# Nanobody mutations at the interface with a bacterial TOBE domain protein

Target, a bacterial TOBE domain protein: MISGSVTRQGIYADKKDICELYIDKDCSHYLPHEHGKKKIININIGTKTYEAGVHETKEGVVWISSVLYERNQKKVKARLVDALAAIGLRKGDPVKIKLNNDGIFSVVR

Starting nanobody (the binder, numbered sequentially along its chain): DVQLVESGGGLVQPGGSLRLSCAASESISSTDVLAWYRQGPGEQRELVAVIFSRNVTLYADSVKGRFTISRDNAKNMVYLLMSNLRPEDTAVYYCNRLSLRPWGQGTQVTVSS

This is the structural model for those sequences.
Amino acid sequence: MISGSVTRQGIYADKKDICELYIDKDCSHYLPHEHGKKKIININIGTKTYEAGVHETKEGVVWISSVLYERNQKKVKARLVDALAAIGLRKGDPVKIKLNNDGIFSVVR
Amino acid sequence: DVQLVESGGGLVQPGGSLRLSCAASESISSTDVLAWYRQGPGEQRELVAVIFSRNVTLYADSVKGRFTISRDNAKNMVYLLMSNLRPEDTAVYYCNRLSLRPWGQGTQVTVSS
């Protein structure tokens, strides 16, 4: 079980928050992570599966990008804030992520 | 993209052991998450073992205590040591980074008398 939080990094033109998922330090080893390189995971949020970028700072902070791609539709961008809103999550909320037995992560409430 | 090629499968009697190998075409970072999956006849592919950074491991309940995942980053290899094999372990075994395509061809493991 991976713990983290929804963080706001700015505002889109339509006034929705630009959100990222910051991963608690003691959980960061459960995600592929590398400073300076985007790593890819598949993650379920609500009823959809996305490819998500995983990033790491020099200091070892791991976070999931505000931009998602719908799985198997690489040109179709999605915003993390919209995906999270579909399951009732917003800036400042804690988040849990699990690894399923098919190798796909899931955001859980 | 890293290509992963599985080998080491075969026919083995119940109670036997095998070591599966997974050769990567490029260097594997010690912080990549790597896994073994298996798919039995008519079944969906399922996660068997995962190795995370710092060599933290996770196993499916059905193989816990019998299987060991490991990696050797210097050789670009991932391994699955299978012990005390049972007929229900019969499957094609795949090595992959979590949730990424494409899948390799896999290696067949058959546990039968």
């Amino acid at each position: 079980m991976i713990s983290g939080s929804v963080t706001r990094q700015g505002i889109y033109a339509d006034k929705k928050d630009i959100c990222e998922l910051y991963i608690d330090k003691d959980c960061s080893h459960y995600l592929p992570h590398e400073h300076g390189k985007k790593k890819i995971i598949n993650i379920n949020i609500g009823t959809k599966t996305y490819e998500a970028g995983v990033h790491e700072t020099k200091e070892g902070v791991v976070w999931i990008s505000s931009v998602l791609y719908e799985r198997n539709q690489k040109k179709v961008k999605a915003r993390l804030v919209d995906a999270l809103a579909a399951i009732g999550l917003r800036k400042g909320d804690p988040v849990k992520i699990k690894l399923n037995n098919d190798g796909i992560f899931s955001v859980v409430r | 993209d890293v290509q992963l090629v599985e080998s080491g499968g075969g026919l083995v009697q119940p109670g036997g052991s095998l070591r599966l190998s997974c050769a990567a075409s490029e260097s594997i970072s010690s912080t990549d998450v790597l896994a073994w999956y298996r798919q039995g006849p008519g079944e969906q592919r399922e996660l068997v073992a995962v190795i995370f950074s710092r060599n933290v491991t996770l196993y499916a309940d059905s193989v816990k205590g019998r299987f060991t995942i490991s990696r050797d980053n210097a050789k670009n290899m991932v391994y699955l040591l299978m012990s005390n094999l049972r007929p229900e372990d019969t499957a094609v075994y795949y090595c992959n980074r979590l949730s990424l395509r494409p899948w390799g061809q896999g290696t067949q493991v058959t546990v039968s008398s």

All structures and outcomes were computed rather than measured, with each effect inferred by comparing predicted interfaces.

## The CDR3 backbone and its neighbours

The binder mutant R54S+S99D changed R54, which grazed target S28 and H29, and S99, whose backbone hydrogen-bonded to target N42. Predicted affinity fell relative to the starting design. D99 kept that bond and added a salt bridge to target R71, while S54 rested against target H29. Binder L47 and V56 lost contacts with target L99 and H29, respectively, which may have outweighed the new charge pair.

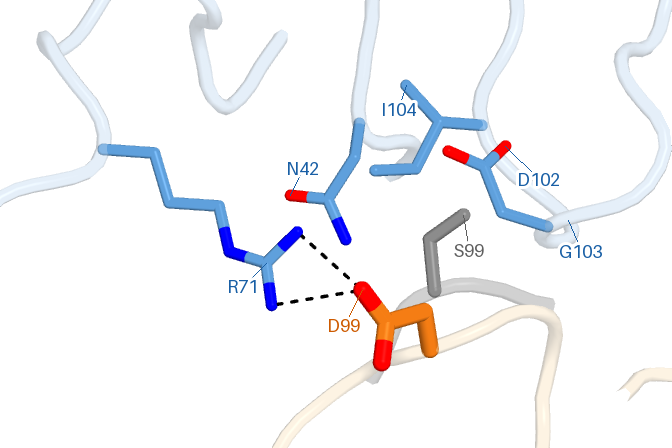
S99D near target N42, R71 and I104, with the old side chain in gray, the new one in orange and target residues in blue. The close-ups each come from a single predicted structure, whose polar contacts are dashed; the text goes by what most predictions agree on, which may be fewer bonds.

S29I+S99I again replaced the serine bonded to target N42, along with S29, which lay at the fringe of target E34. Predicted binding was much weaker. I29 leaned against E34, but the N42 bond disappeared, as did the backbone bond between binder T31 and target H33. A branched, nonpolar residue at 99 may have disturbed the local backbone fit.

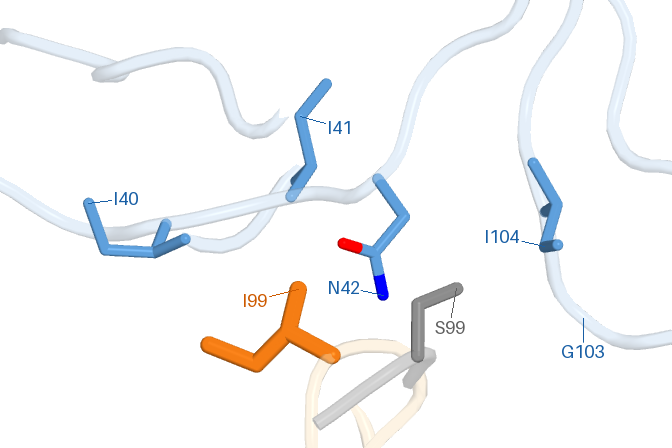
S99I beside target I40, N42 and I104.

In V33I+S99G, the binder valine touching target L31 and P32 was enlarged and S99 lost its side chain. This mutant came out behind in the prediction. I33 and G99 preserved the original contacts, though binder T31 lost its backbone bond to target H33. Glycine may have loosened CDR3, but the contacts gave no clear explanation.

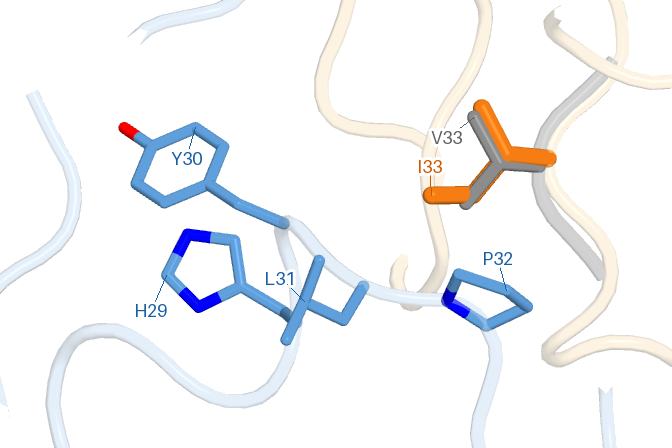
V33I beside target L31 and P32.

L98F+R101Y put aromatic rings in place of L98, which nestled against target L99 and F105, and R101, which lay near the like charge of target R71. The pair was predicted to be severely damaging. No reliable binding orientation emerged, so crowding by either ring remained only a possibility.

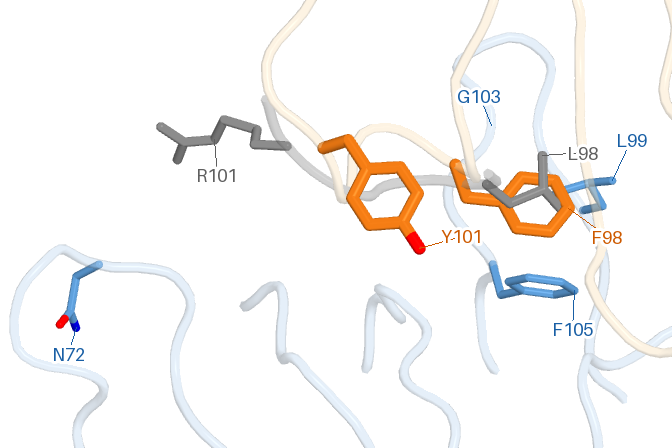
L98F+R101Y with target N72, L99 and F105.

## Contacts around target K39, I40 and L99

D32G+L58S removed the binder's salt bridge to target K39 and shortened L58, which only brushed target L99. Predicted affinity was lower. Neither new residue held a lasting contact, and binder V33 slipped away from target L31. Loss of the charge pair was a plausible cause, though it was not tested alone.

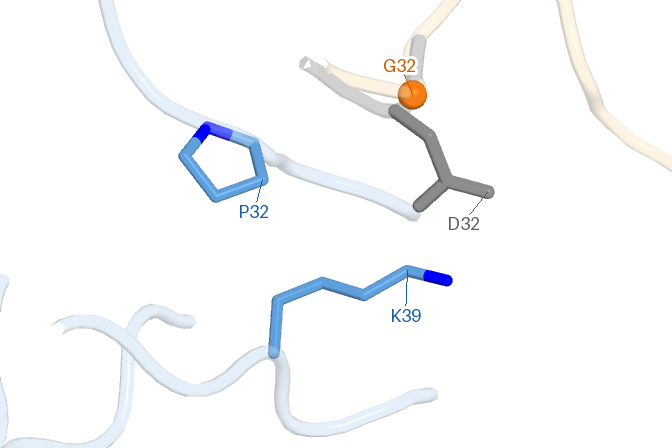
D32G near target P32 and K39.

L98M+L100I altered two CDR3 leucines, the first lying against target L99 and F105 and the second against target I40. Predicted affinity fell sharply. M98 retained both partners and reached target G103, but I100 met target E51 instead of I40. Isoleucine branches closer to the backbone than leucine, so its shape may have suited this site poorly.

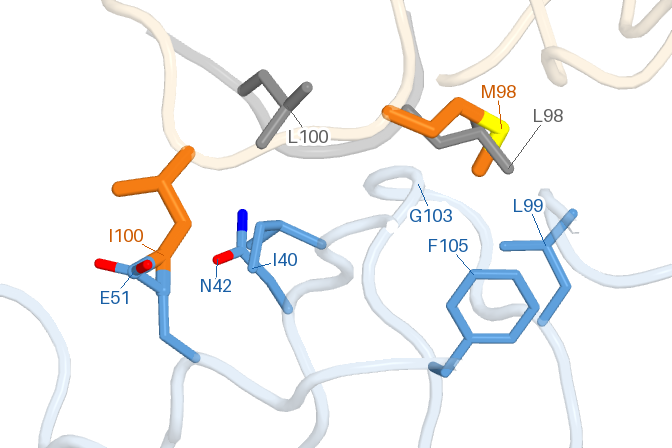
L98M+L100I among target I40, E51, L99 and F105.

S53E+L100I combined the same change at the I40 contact with replacement of S53, which hydrogen-bonded to target H33 and the backbone of target H29. The mutant came out far behind in the prediction. E53 kept a bond to H33 but not to H29, and binder T31 lost its backbone bond to H33. I100 made no persistent contact, again suggesting a poor fit.

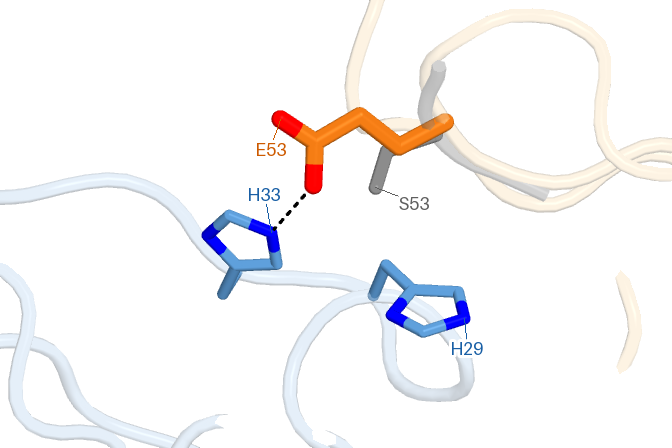
S53E between target H29 and H33.

D32T+F52L changed the partner of target K39 and the ring that sat against target Y30 and L99. Predicted binding was far weaker, and the complex could not be modelled with confidence. Threonine cannot form a salt bridge and leucine offers less surface than phenylalanine, so either could have contributed.

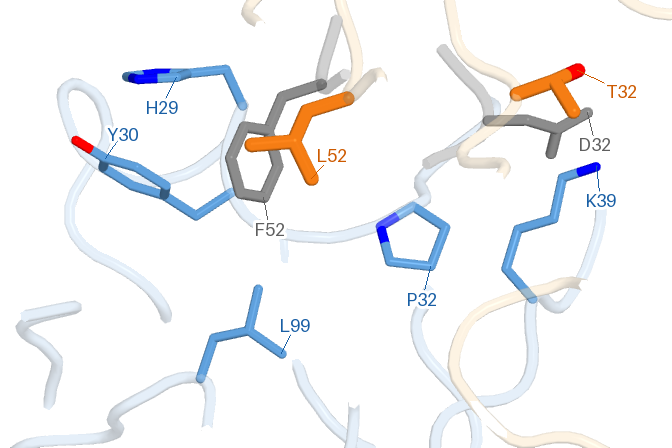
F52L+D32T with target Y30, K39 and L99.

In T31I+L100Y, the mutations fell on T31, which touched target H33 and hydrogen-bonded twice to its backbone, and on the leucine against target I40. Predicted affinity dropped steeply, leaving no dependable pose. The missing threonine hydroxyl or the bulk of tyrosine might have been responsible.

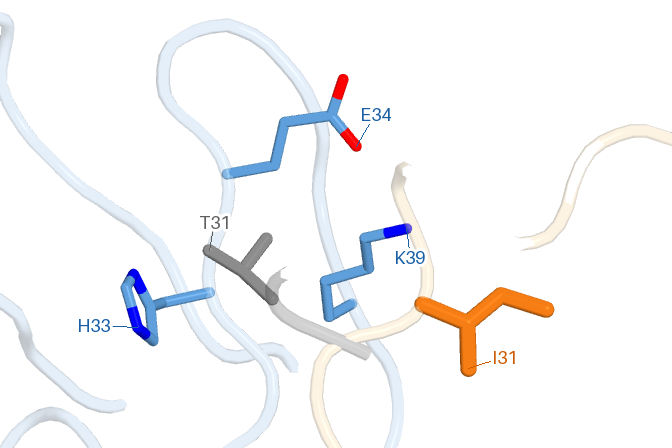
T31I, overlaid on the earlier design's pose, near target H33, E34 and K39.

V50M+L100F lengthened V50, which lightly touched target L99, and placed another ring at the I40 contact. This was predicted to be highly damaging. The binder's placement was again uncertain, consistent with limited room at 100, although M50 could not be excluded as the cause.

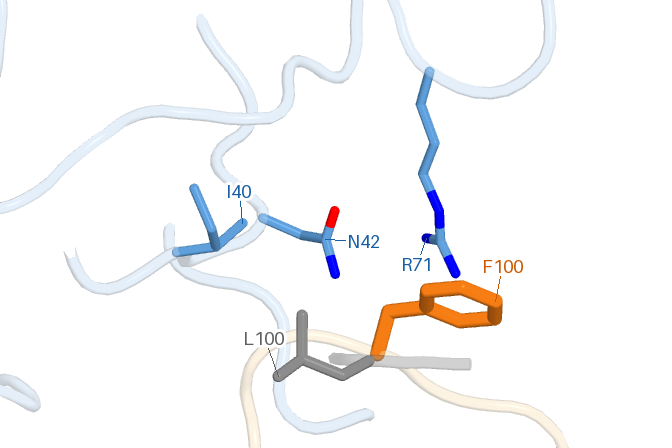
L100F near target I40, N42 and R71.

S99L+L100Y changed the adjacent binder residues that met target N42 and I40. Predicted affinity was much lower, with no trustworthy arrangement of the two proteins. Every mutant with a ring at 100 had behaved this way, although each carried a second mutation.

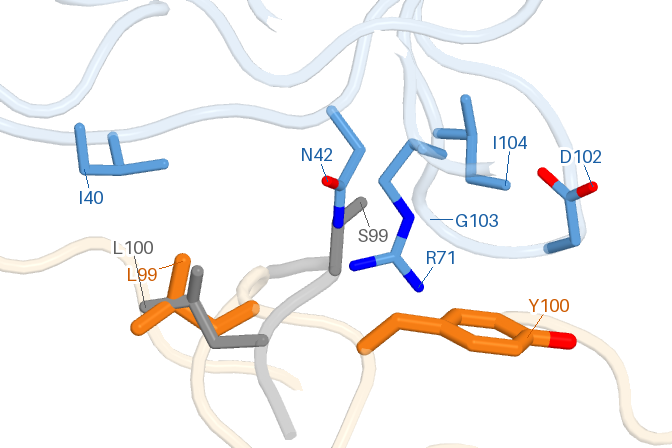
S99L+L100Y with target I40, N42, R71 and I104.

## Charged positions at the rim

S29R+R54E introduced a positive charge where S29 skimmed target E34 and reversed the charge of R54, at the edge of target S28 and H29. Predicted binding weakened greatly. R29 formed a salt bridge with E34 but also approached target K37, while E54 hardly met H29 and binder L100 lost target I40. Repulsion from K37 and the lost hydrophobic contact may have overridden the bridge.

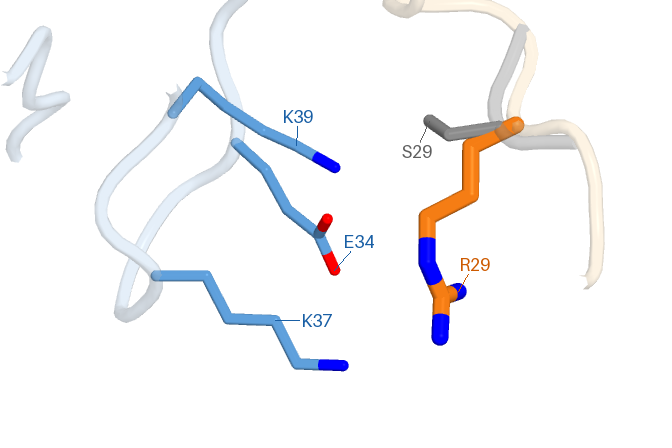
S29R among target E34, K37 and K39.

V33L+R101D enlarged the valine against target L31 and P32 and reversed the charge near target R71. The pair was predicted to be tolerated, with essentially no change, and the starting design remained the current lead. L33 kept both contacts, while D101 found no stable partner. Relief of repulsion may have offset the loss of the binder T31 backbone bond to target H33 and the binder L98 contact with target L99.

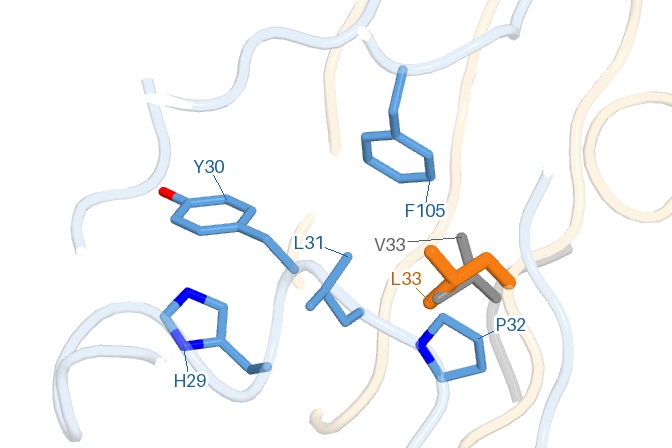
V33L near target Y30, L31 and P32.

## CDR2 and the polar site beside target R71

L58R+S99N replaced the leucine that brushed target L99 and the serine bonded through its backbone to target N42. Predicted affinity rose, and this mutant became the current lead. R58 remained peripheral. N99 kept the N42 bond, added hydrogen bonds to target R71 and the D102 backbone, and lay against target I104. Its amide, which can both donate and accept hydrogen bonds, probably suited this polar site. Binder S53 also now bonded to target H29 backbone to backbone.

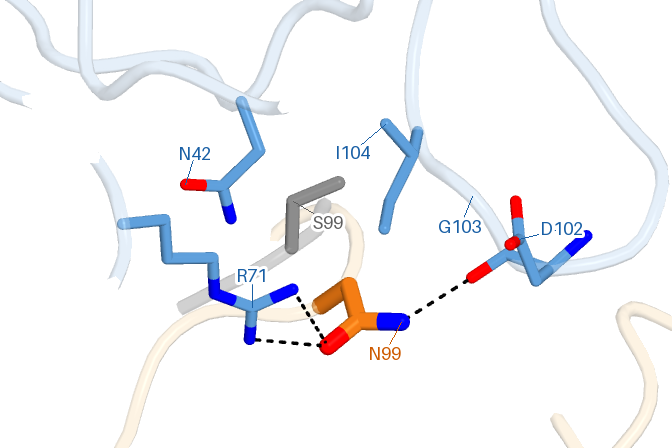
S99N among target N42, R71, D102 and I104.

V56P+N99S, made on that lead, changed the valine against target H29 and reverted the asparagine engaging target R71. Predicted affinity was lower. P56 still touched H29, but binder R54 no longer rested against it. S99 bonded to target N42 and D102 yet lost R71 and I104, supporting a role for asparagine without separating it from the effect of proline.

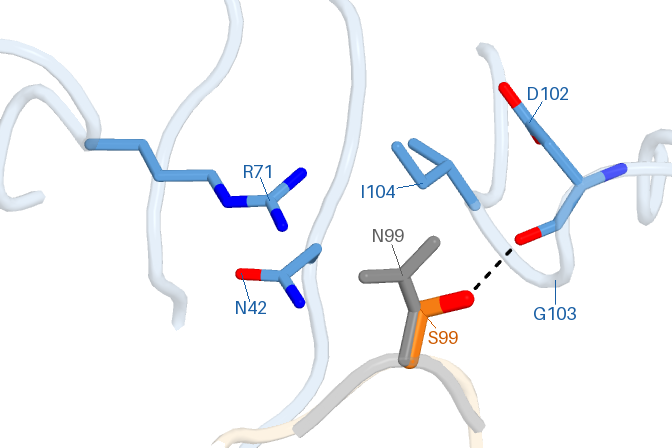
N99S beside target N42, R71, D102 and I104.

R54S+V56S changed two binder residues that touched target H29 in the current lead, R54 also through a hydrogen bond. The mutant came out behind in the prediction. S54 stayed in contact, but S56 scarcely reached H29 and binder S53 lay less closely against it, despite gaining a bond to its backbone. Reduced nonpolar cover of the histidine was a possible reason.

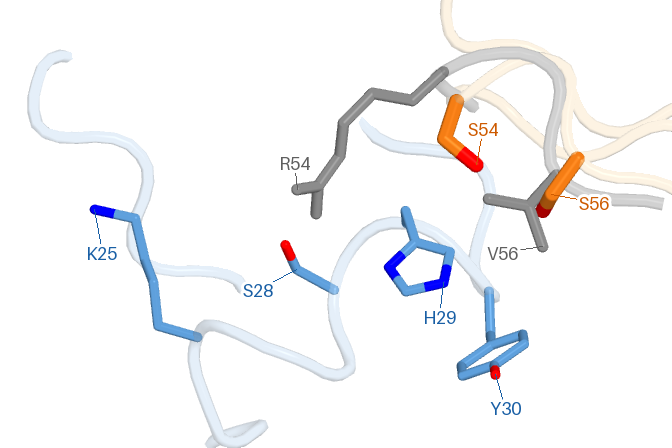
R54S+V56S near target S28, H29 and Y30.

S53V+R54G replaced S53, which hydrogen-bonded to target H29 and H33, and removed the arginine side chain from H29. Predicted binding was stronger, and both mutations were carried forward. V53 kept the backbone bond to H29 and lay against both histidines, whereas G54 made no lasting contact. Binder T31 traded one bond to the H33 backbone for one to target E34. Valine may have filled the space between the rings better, while glycine may have eased the CDR2 turn.

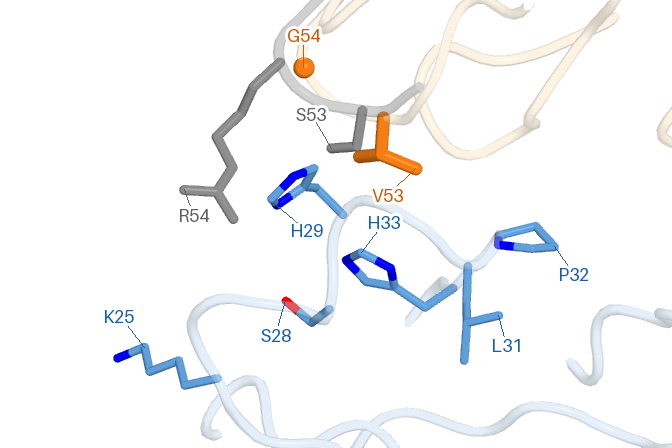
S53V+R54G with target S28, H29 and H33.

## The surface around target H33

T31R+R101K changed T31, which touched and hydrogen-bonded to target H33 and E34, and R101, still near target R71. The pair was predicted to be advantageous and became the current lead. R31 kept the backbone pairing with H33, added further bonds to it and formed a salt bridge with target E56. K101 had no consistent contact, and binder R58 gained a bond to the target L99 backbone. Arginine's reach to E56 and reduced repulsion at R71 may both have helped.

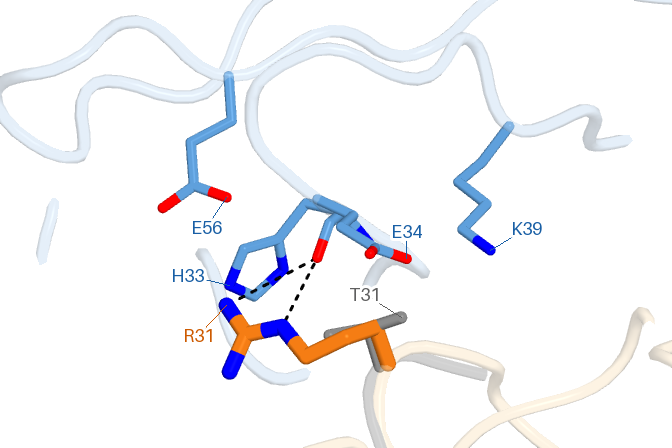
T31R among target H33, E34 and E56.

## Features favored by the predictions

The best design overall carried T31R+S53V+R54G+L58R+S99N+R101K. Its interface was modelled with confidence, and its predicted affinity was far higher than that of the starting design.

Final nanobody: DVQLVESGGGLVQPGGSLRLSCAASESISSRDVLAWYRQGPGEQRELVAVIFVGNVTRYADSVKGRFTISRDNAKNMVYLLMSNLRPEDTAVYYCNRLNLKPWGQGTQVTVSS

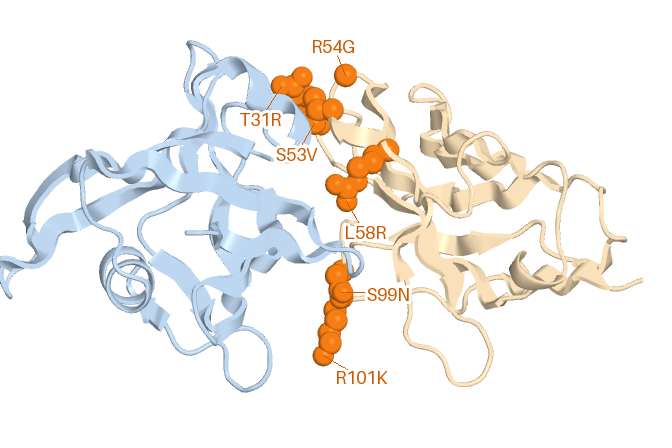
The final complex, with the target in pale blue, the binder in pale orange and side chains differing from the start as orange spheres.

Because mutations came in pairs, individual preferences remained inferences. The predictions favored a nonpolar core, with binder F52 against target Y30 and L99, binder L98 against target L99 and F105, and binder L100 against target I40. Small hydrophobic binder residues completed it: V53 and V56 at target H29, and V33 or a leucine at target L31 and P32. Glycine at 54 was compatible with this arrangement.

Around that core, they favored well-matched polar groups: a long, positive residue at 31 for target H33 and E56, an acid at 32 for target K39, and a neutral amide at 99 for target R71 and D102. Backbone bonds from binder positions 31, 47, 53 and 99 to target H33, N101, H29 and N42, respectively, anchored the modelled interface.

The predictions argued against replacing L100 with isoleucine or an aromatic residue, placing large hydrophobic side chains at 99, removing the acid at 32, and adding a positive charge beside target K37.